# Editing a minibinder against an MmcB-related protein

The target was the DNA repair protein MmcB-related protein from Acuticoccus.

Target sequence: MPLLSVFDVAPMVDGRQSPSAIKVRRGAARLLRDLGFAVVPELTLADGRRADLVGIGVDGEVVIVEIKSSLADYRADDKWPSYKRACDRFFFASLPEVGDIFPADEGLIMTDGFDAALVREAVPQRLTATVRRAIHLRVAQTAARRLHELEDPQPQITVAV

Starting binder sequence: MSEEERKRRELSRLFRGYRQVFRQLRELERAPDADSPEGRALAARYRAQLEEYQRKILAFVDQ

Computed backbone of the complex, before any changes:
Amino acid sequence: MPLLSVFDVAPMVDGRQSPSAIKVRRGAARLLRDLGFAVVPELTLADGRRADLVGIGVDGEVVIVEIKSSLADYRADDKWPSYKRACDRFFFASLPEVGDIFPADEGLIMTDGFDAALVREAVPQRLTATVRRAIHLRVAQTAARRLHELEDPQPQITVAV
Amino acid sequence: MSEEERKRRELSRLFRGYRQVFRQLRELERAPDADSPEGRALAARYRAQLEEYQRKILAFVDQ
């Protein structure tokens, strides 16, 4: 059985992700791991919105990466500023063909789906201890739940059995 | 080979080069002698290489 990666499995509630979004997530997650972050995709935050990638550093730093697959995707999103209040550093991530359409003062990751570059650093914002603790708990519970499902999947009842 | 494929391969090469230097810098920063004059000089060279890759990638996507 091939090893499943949390980065290859989309949450069932949100449905399918585009091939472009999958490539960007894979490349961005690889970069975050190279930076020393533990990464959780599709984290549901307290307000019910789902962050595309959340990274937790060894010192507890919280990074959020929002994936934008196109100019239209970026233009349609007026809610990304709220994610900055939930992390210490915020990045957009995209494929190169999207171009640099993002605000010049925001962090930017570009990737071809295999490798990635941190093309613009994020300006850090310090979370309060209360908000950081809440996000750490959400990450821990989400990651533990997903790990358990990978290690001990619930049995399915099928007619073919 | 088409011009689109040539451009894609060149861009992939830039990303790979960036990642290789990036990993070398991270490994250096974790070494016991990272703060030596030699360690700091090598880190500065890696950072300069990363900045050059960043510039090349951004210039490439503006074509």
């Amino acid at each position: 059985m091939p090893l499943l990666s949390v980065f290859d499995v989309a949450p069932m509630v949100d449905g399918r992700q585009s091939p472009s979004a999958i490539k960007v997530r894979r490349g961005a997650a690889r970069l975050l791991r190279d930076l020393g972050f533990a990464v959780v995709p599709e984290l549901t935050l307290a307000d019910g919105r789902r962050a595309d990638l959340v990274g937790i550093g060894v010192d507890g730093e919280v990074v959020i990466v929002e994936i934008k697959s196109s100019l239209a995707d970026y233009r349609a999103d007026d809610k990304w500023p709220s994610y900055k209040r939930a992390c210490d550093r915020f990045f957009f991530a995209s494929l190169p063909e999207v171009g640099d359409i993002f605000p010049a003062d925001e962090g930017l990751i570009m990737t071809d789906g295999f490798d990635a570059a941190l093309v613009r650093e994020a300006v850090p914002q310090r979370l309060t201890a209360t908000v950081r603790r809440a996000i750490h708990l959400r990450v821990a519970q989400t990651a533990a739940r997903r790990l358990h499902e990978l290690e001990d999947p619930q049995p399915q009842i099928t007619v073919a059995v | 080979m088409s011009e689109e494929e040539r451009k894609r391969r060149e861009l992939s090469r830039l990303f790979r080069g960036y990642r290789q230097v990036f990993r070398q810098l991270r490994e250096l920063e974790r070494a016991p002698d990272a703060d030596s004059p030699e360690g700091r000089a090598l880190a500065a060279r890696y950072r300069a290489q990363l900045e050059e890759y960043q510039r090349k990638i951004l210039a490439f996507v503006d074509q």

All structures and changes in binding described here came from computation, not from experiment.

## Step 1: L58E

L58E ranked lower than the starting design and was dropped. Leu58, on the binder's second helix, rested against target Val119, and glutamate kept that contact. A charged group is a poorer partner for valine than leucine is, which may explain the cost.

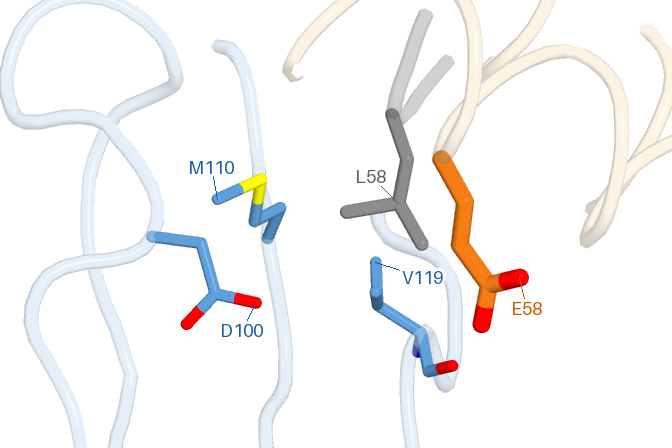
L58E is shown with the old side chain in gray, the new one in orange, and target Asp100, Met110 and Val119 in blue. These views use one predicted model apiece and draw its polar contacts as dashes; the discussion ignores those that don't recur across predictions.

## Step 2: S12T+R19Y

S12T+R19Y was computed to be unfavorable and was not kept. On the binder's first helix, Ser12 had hydrogen-bonded to target Asp112, which threonine only grazed. Binder Arg19 had formed salt bridges with target Asp34 and Asp115, whereas tyrosine offered just a hydrogen bond to Asp34. Both edits thinned the polar contacts with this acidic surface, so either could have been responsible.

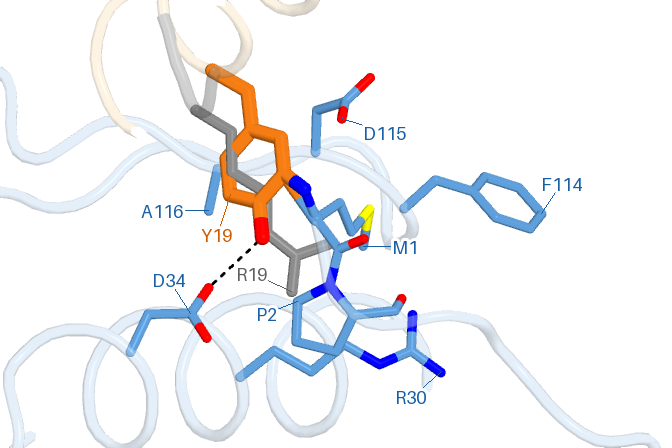
R19Y is shown near target Arg30, Asp34, Phe114 and Asp115.

## Step 3: F15Y+F22N

With F15Y+F22N, the binder ranked lower, leaving the starting design in place. Binder Tyr15 kept most of phenylalanine's contacts and added hydrogen bonds to the backbone of target Met110 and Thr111, but lost Pro96. Binder Phe22 had covered target Leu31, Asp34 and Leu35, while the small, polar asparagine scarcely reached the leucines. The salt bridge from binder Arg19 to target Asp34 also disappeared. The new hydrogen bonds apparently did not repay these losses.

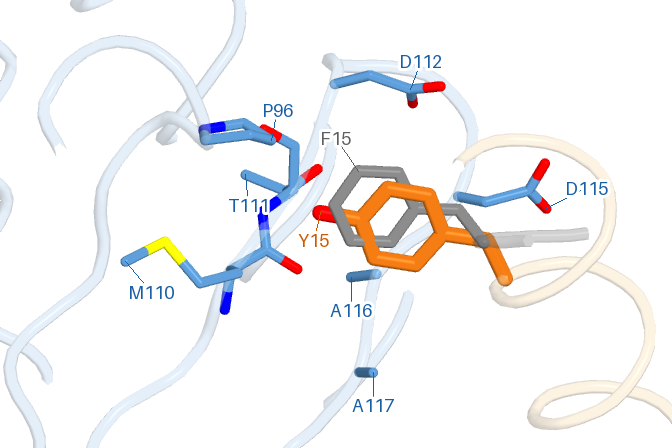
F15Y is shown with target Pro96, Met110, Thr111 and their neighbors.

## Step 4: Y18V+L58W

Y18V+L58W ranked far lower and was discarded. The binder could not be placed reliably on the target, so its new contacts were unknown. Binder Tyr18 had lain against target Ala117 and Leu118 and hydrogen-bonded to the latter's backbone. Valine may have been too short to reach that strand, or tryptophan too bulky beside target Val119.

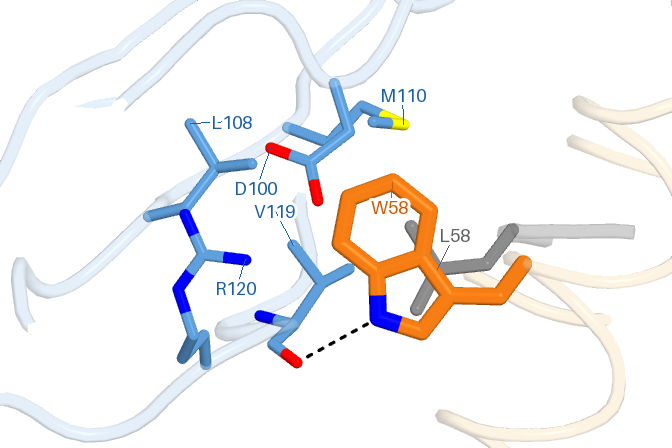
L58W is shown near target Asp100, Leu108, Met110, Val119 and Arg120.

## Step 5: L11V+Q54R

L11V+Q54R ranked higher and became the best design so far. Binder Leu11 had touched target Pro96, while valine made no consistent contact at this stage. Binder Arg54 stayed against target Val119 but lacked glutamine's hydrogen bond to the Leu118 backbone. Elsewhere, binder Arg19 came to rest on target Arg30. These contacts did not readily explain the gain, and neither edit could be credited alone.

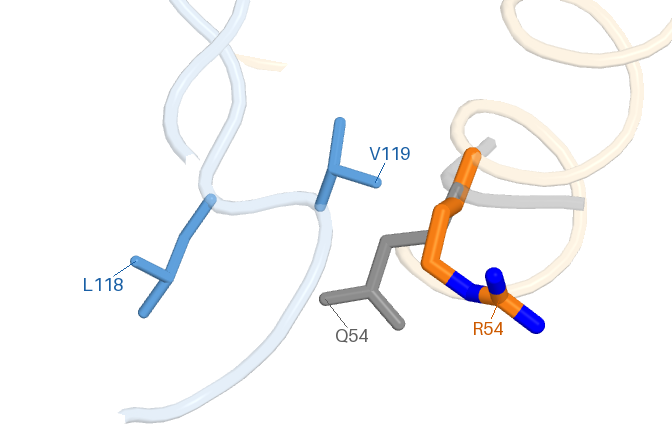
Q54R is shown beside target Leu118 and Val119.

## Step 6: F15L+Y18I

F15L+Y18I was computed to be strongly unfavorable and was set aside. No dependable binding arrangement emerged. Binder Phe15 had spanned a broad target patch including Pro96, Met110 and Ala117, with binder Tyr18 extending the coverage to Leu118. Replacing both rings with smaller aliphatic groups may have removed too much of that contact.

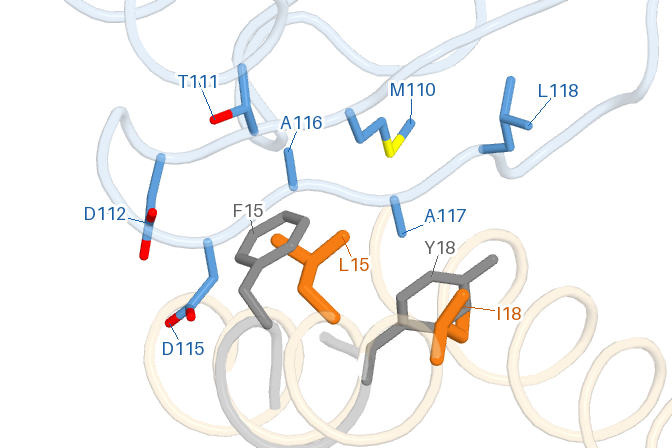
F15L+Y18I is shown against target Met110 to Asp112 and Asp115 to Leu118.

## Step 7: Y18F

Y18F left the ranking essentially unchanged, and tyrosine was retained. Phenylalanine still lay against target Ala117 and Leu118 but, lacking a hydroxyl, lost the hydrogen bond to the Leu118 backbone. Binder Arg54 now bonded to that backbone and formed a salt bridge with target Glu121. The ring therefore seemed more important than the hydroxyl, although the arginine may have compensated.

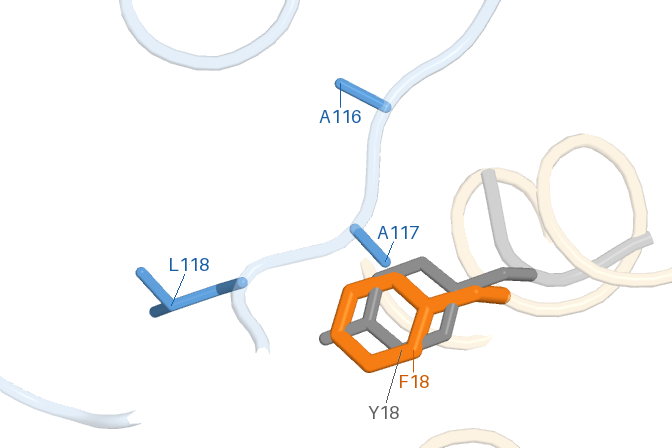
Y18F is shown alongside target Ala116, Ala117 and Leu118.

## Step 8: F15I+L58E

F15I+L58E was computed to be favorable, and both edits were carried forward. Binder Ile15 covered less than phenylalanine had, keeping target Thr111, Asp115 and Ala116, while binder Glu58 remained against target Val119. Binder Arg16 newly reached target Asp115, and binder Val61 met target Asp100, with a hydrogen bond between their backbones. Binder Tyr18 lost its hydrogen bond.

A smaller residue at position 15 may have let the helices settle differently. L58E alone had been unfavorable in step 1, but in a different background, so the gain could be assigned only to the pair.

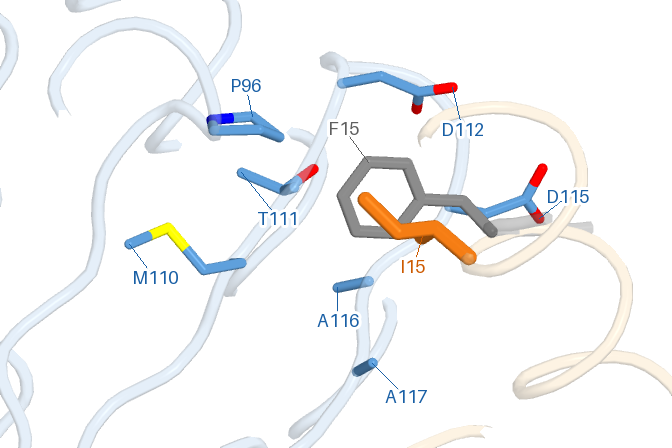
F15I is shown among target Pro96, Met110, Thr111, Asp115 and Ala116.

## Step 9: I57L

I57L ranked far lower than the best design so far and was rejected. Binder Ile57 had only brushed target Ala117 and Val119, whereas leucine sat against Val119. Binder Arg8 and Arg23 gained salt bridges to target Glu97 and Asp115, respectively. However, binder Arg16, Tyr18 and Arg23 lost their respective packing against target Asp115, Leu118 and Asp34. Moving a side-chain branch seemed to disturb the fit across the interface, despite the added charge pairs.

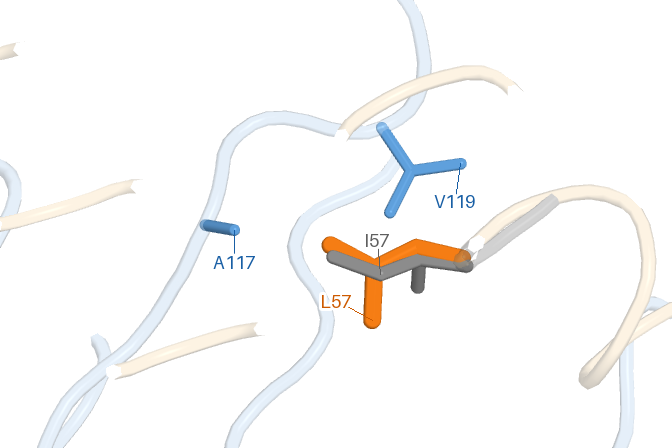
I57L is shown next to target Ala117 and Val119.

## Step 10: R16A+Y18V

R16A+Y18V was computed to be very unfavorable and went no further. The binder's placement became uncertain. Binder Arg16 had leaned on target Asp115, and binder Tyr18 on target Ala117 and Leu118. As in steps 4 and 6, losing the ring at position 18 accompanied a large drop. This suggested an aromatic anchor, although a second edit was present each time.

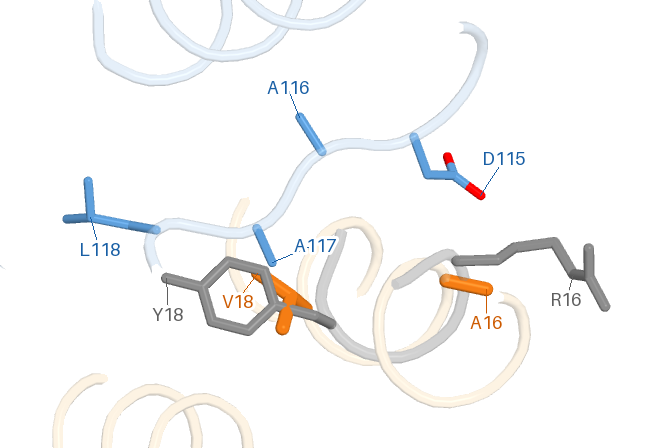
R16A+Y18V is shown along target Asp115 to Leu118.

## Step 11: V11I+R26W

After V11I+R26W, the design ranked much lower, so neither edit stayed. Binder Val11 by now touched target Pro96, as did isoleucine. Binder Arg26 had hydrogen-bonded to the backbones of target Asp34 and Leu35 and lain against Leu35; tryptophan kept only the bond to Asp34. Flexible arginine plausibly suited the exposed carbonyls at the end of this target helix, though extra bulk at position 11 could also have hurt.

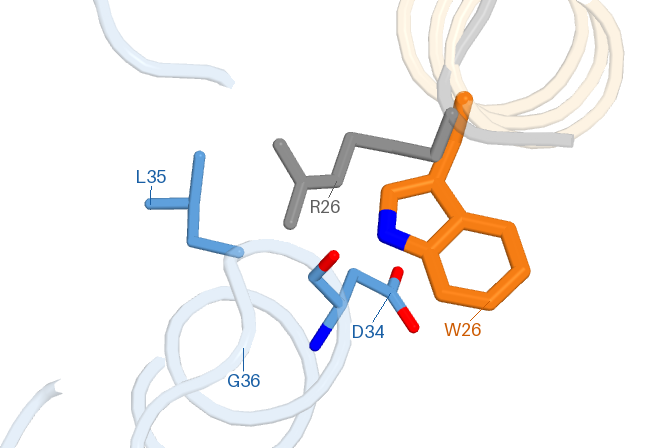
R26W is shown by target Asp34, Leu35 and Gly36.

## Step 12: I57R

I57R was computed to be highly unfavorable, and isoleucine remained. No trustworthy bound structure was obtained. Binder Ile57 had made only glancing contact with target Ala117 and Val119, but both are nonpolar, and a long, charged side chain may have found neither room nor a partner there.

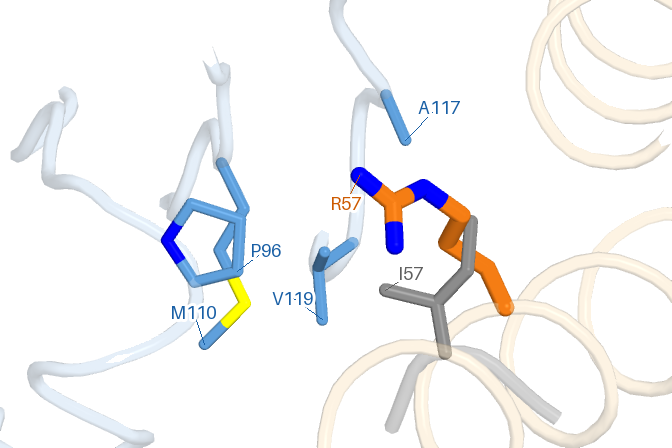
I57R is shown with target Pro96, Met110, Ala117 and Val119.

## Step 13: F22L

F22L ranked higher, giving a new best design so far. Binder Phe22 had contacted target Asp34 and Leu35, and leucine kept only Leu35. Meanwhile, binder Ile57 settled against target Val119. Leucine may have preserved the useful hydrophobic contact, which asparagine largely lacked in step 3, while its smaller size allowed a closer fit elsewhere.

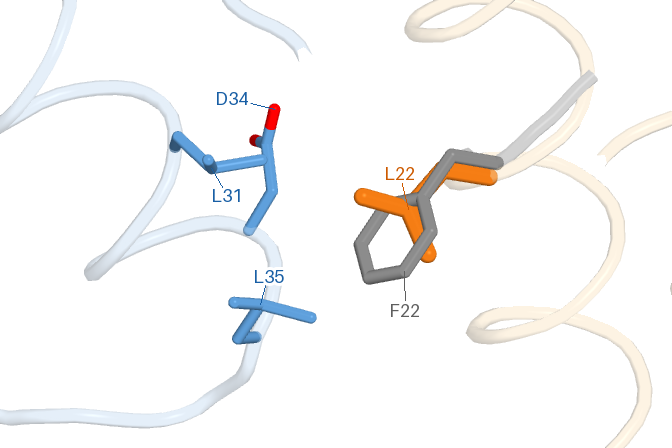
F22L is shown facing target Leu31, Asp34 and Leu35.

## Step 14: I57L+V61L

The pair I57L+V61L ranked lower and was not adopted. Binder position 57 touched target Val119 with either side chain. Binder Leu61 kept valine's contacts with target Gly99, Asp100 and Met110, but lost Pro96 and the backbone hydrogen bond to Asp100. Binder Arg16 also left target Asp115. The original beta-branched residues, which fork close to the backbone, may have seated the second helix better.

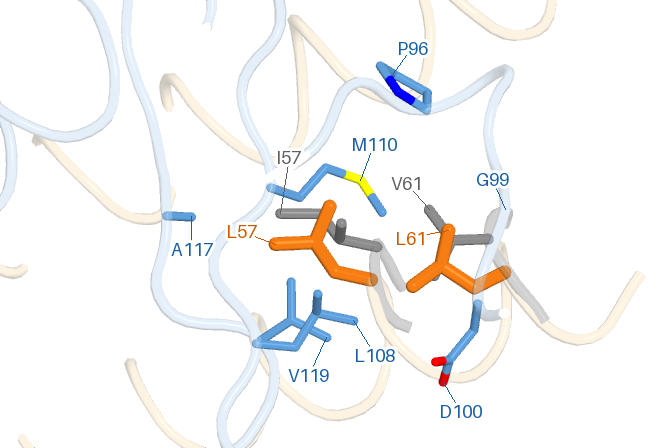
I57L+V61L is shown near target Pro96, Gly99, Asp100, Met110 and Val119.

## Step 15: V11L

V11L, a return to the starting residue, ranked far lower, so valine stayed. Both side chains touched target Pro96, but other contacts shifted. Binder Arg16 lost target Asp115, binder Ile15 gained target Asp112, and binder Arg19 moved its packing from target Arg30 to Leu31 while bonding to the Arg30 backbone. This single edit established a preference for valine over leucine in this background, perhaps because the larger residue displaced the first helix.

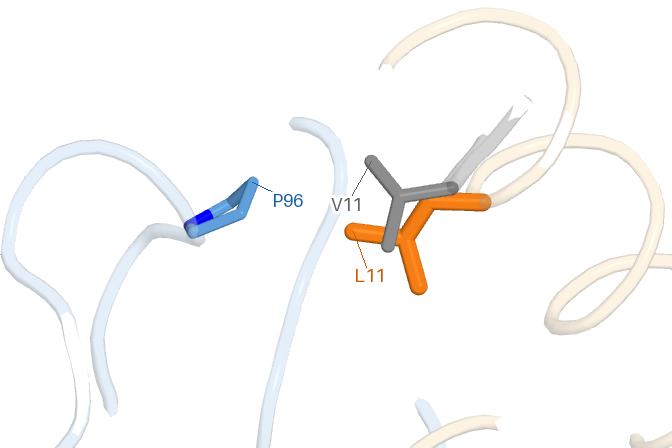
V11L is shown beside target Pro96.

## Step 16: R13E

R13E was computed to be roughly neutral and was not carried forward. Neither arginine nor glutamate at binder position 13 made lasting contact with the target, which probably explained why even a charge reversal mattered so little.

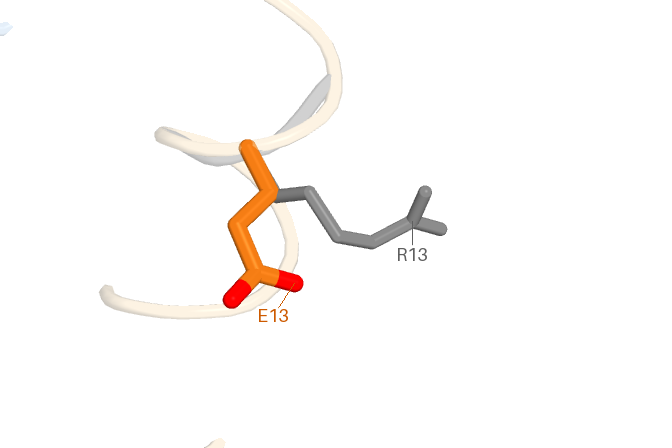
R13E is shown with no target residue near enough to be drawn.

## Step 17: V11L+V61L

Together, V11L+V61L ranked much lower, leaving the best design so far unchanged. Binder Leu11 still met target Pro96. Binder Leu61 kept target Pro96 and Met110 and gained Val119, but lost Gly99 and Asp100, including the backbone hydrogen bond. Binder Arg16 again left target Asp115, and binder Arg19 lost its bond to the backbone of target Phe114. As in steps 14 and 15, added bulk appeared to fit poorly here.

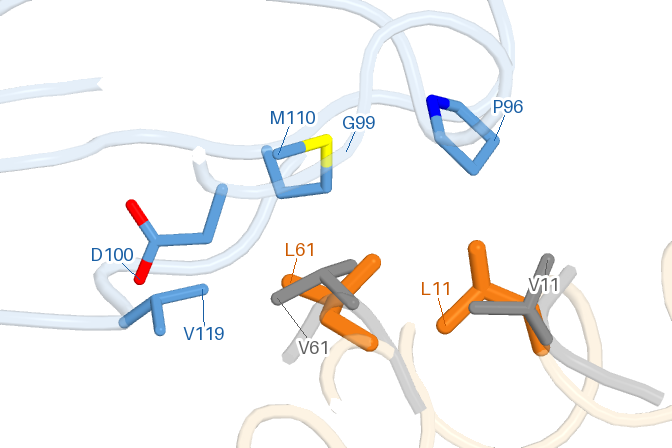
V11L+V61L is shown with target Pro96, Gly99, Asp100, Met110 and Val119.

## The final design and what this target wants

The best design overall came from step 13 and carried L11V+F15I+F22L+Q54R+L58E. It ranked far higher than the start, and its interface was predicted with confidence.

Final binder sequence: MSEEERKRREVSRLIRGYRQVLRQLRELERAPDADSPEGRALAARYRAQLEEYRRKIEAFVDQ

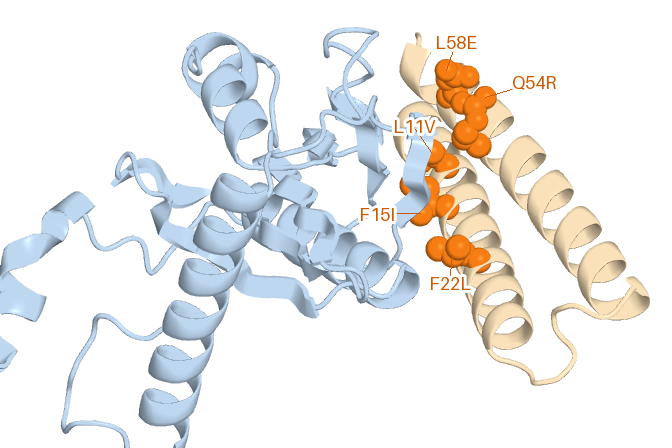
The final complex is shown with the target in pale blue, the binder in pale orange, and side chains that differ from the start as orange spheres.

On the binder's first helix, the predictions favored an aromatic ring at position 18, either tyrosine or phenylalanine, against target Ala117 and Leu118. Around it they favored compact hydrophobic residues: Val11 at target Pro96, Leu22 at target Leu35, and Ile15 at target Thr111, Asp115 and Ala116, although Ile15 was introduced only together with Glu58.

The favored designs also kept polar partners for the target's acidic groups and backbone. Binder Ser12 bonded to target Asp112, binder Arg16, Arg19 and Arg23 gathered around target Asp34 and Asp115, and binder Arg26 held the backbone of target Asp34 and Leu35. Edits at 12, 16, 19 and 26 came only in pairs, and position 23 was never varied, so their individual worth remained uncertain.

On the second helix, the predictions favored Ile57 at target Val119, flanked by binder Arg54 and Glu58, and Val61 among target Pro96, Gly99, Asp100 and Met110. Glu58 had shown no benefit alone.

The predictions argued against leucine at binder position 11 and against leucine or arginine at 57. Less directly, they disfavored losing the ring at 18, placing a small polar residue at 22, exchanging interface arginines for aromatics, and enlarging Val61. Better predicted binding seemed to depend more on side chains that fitted together than on each one covering as much of the target as possible.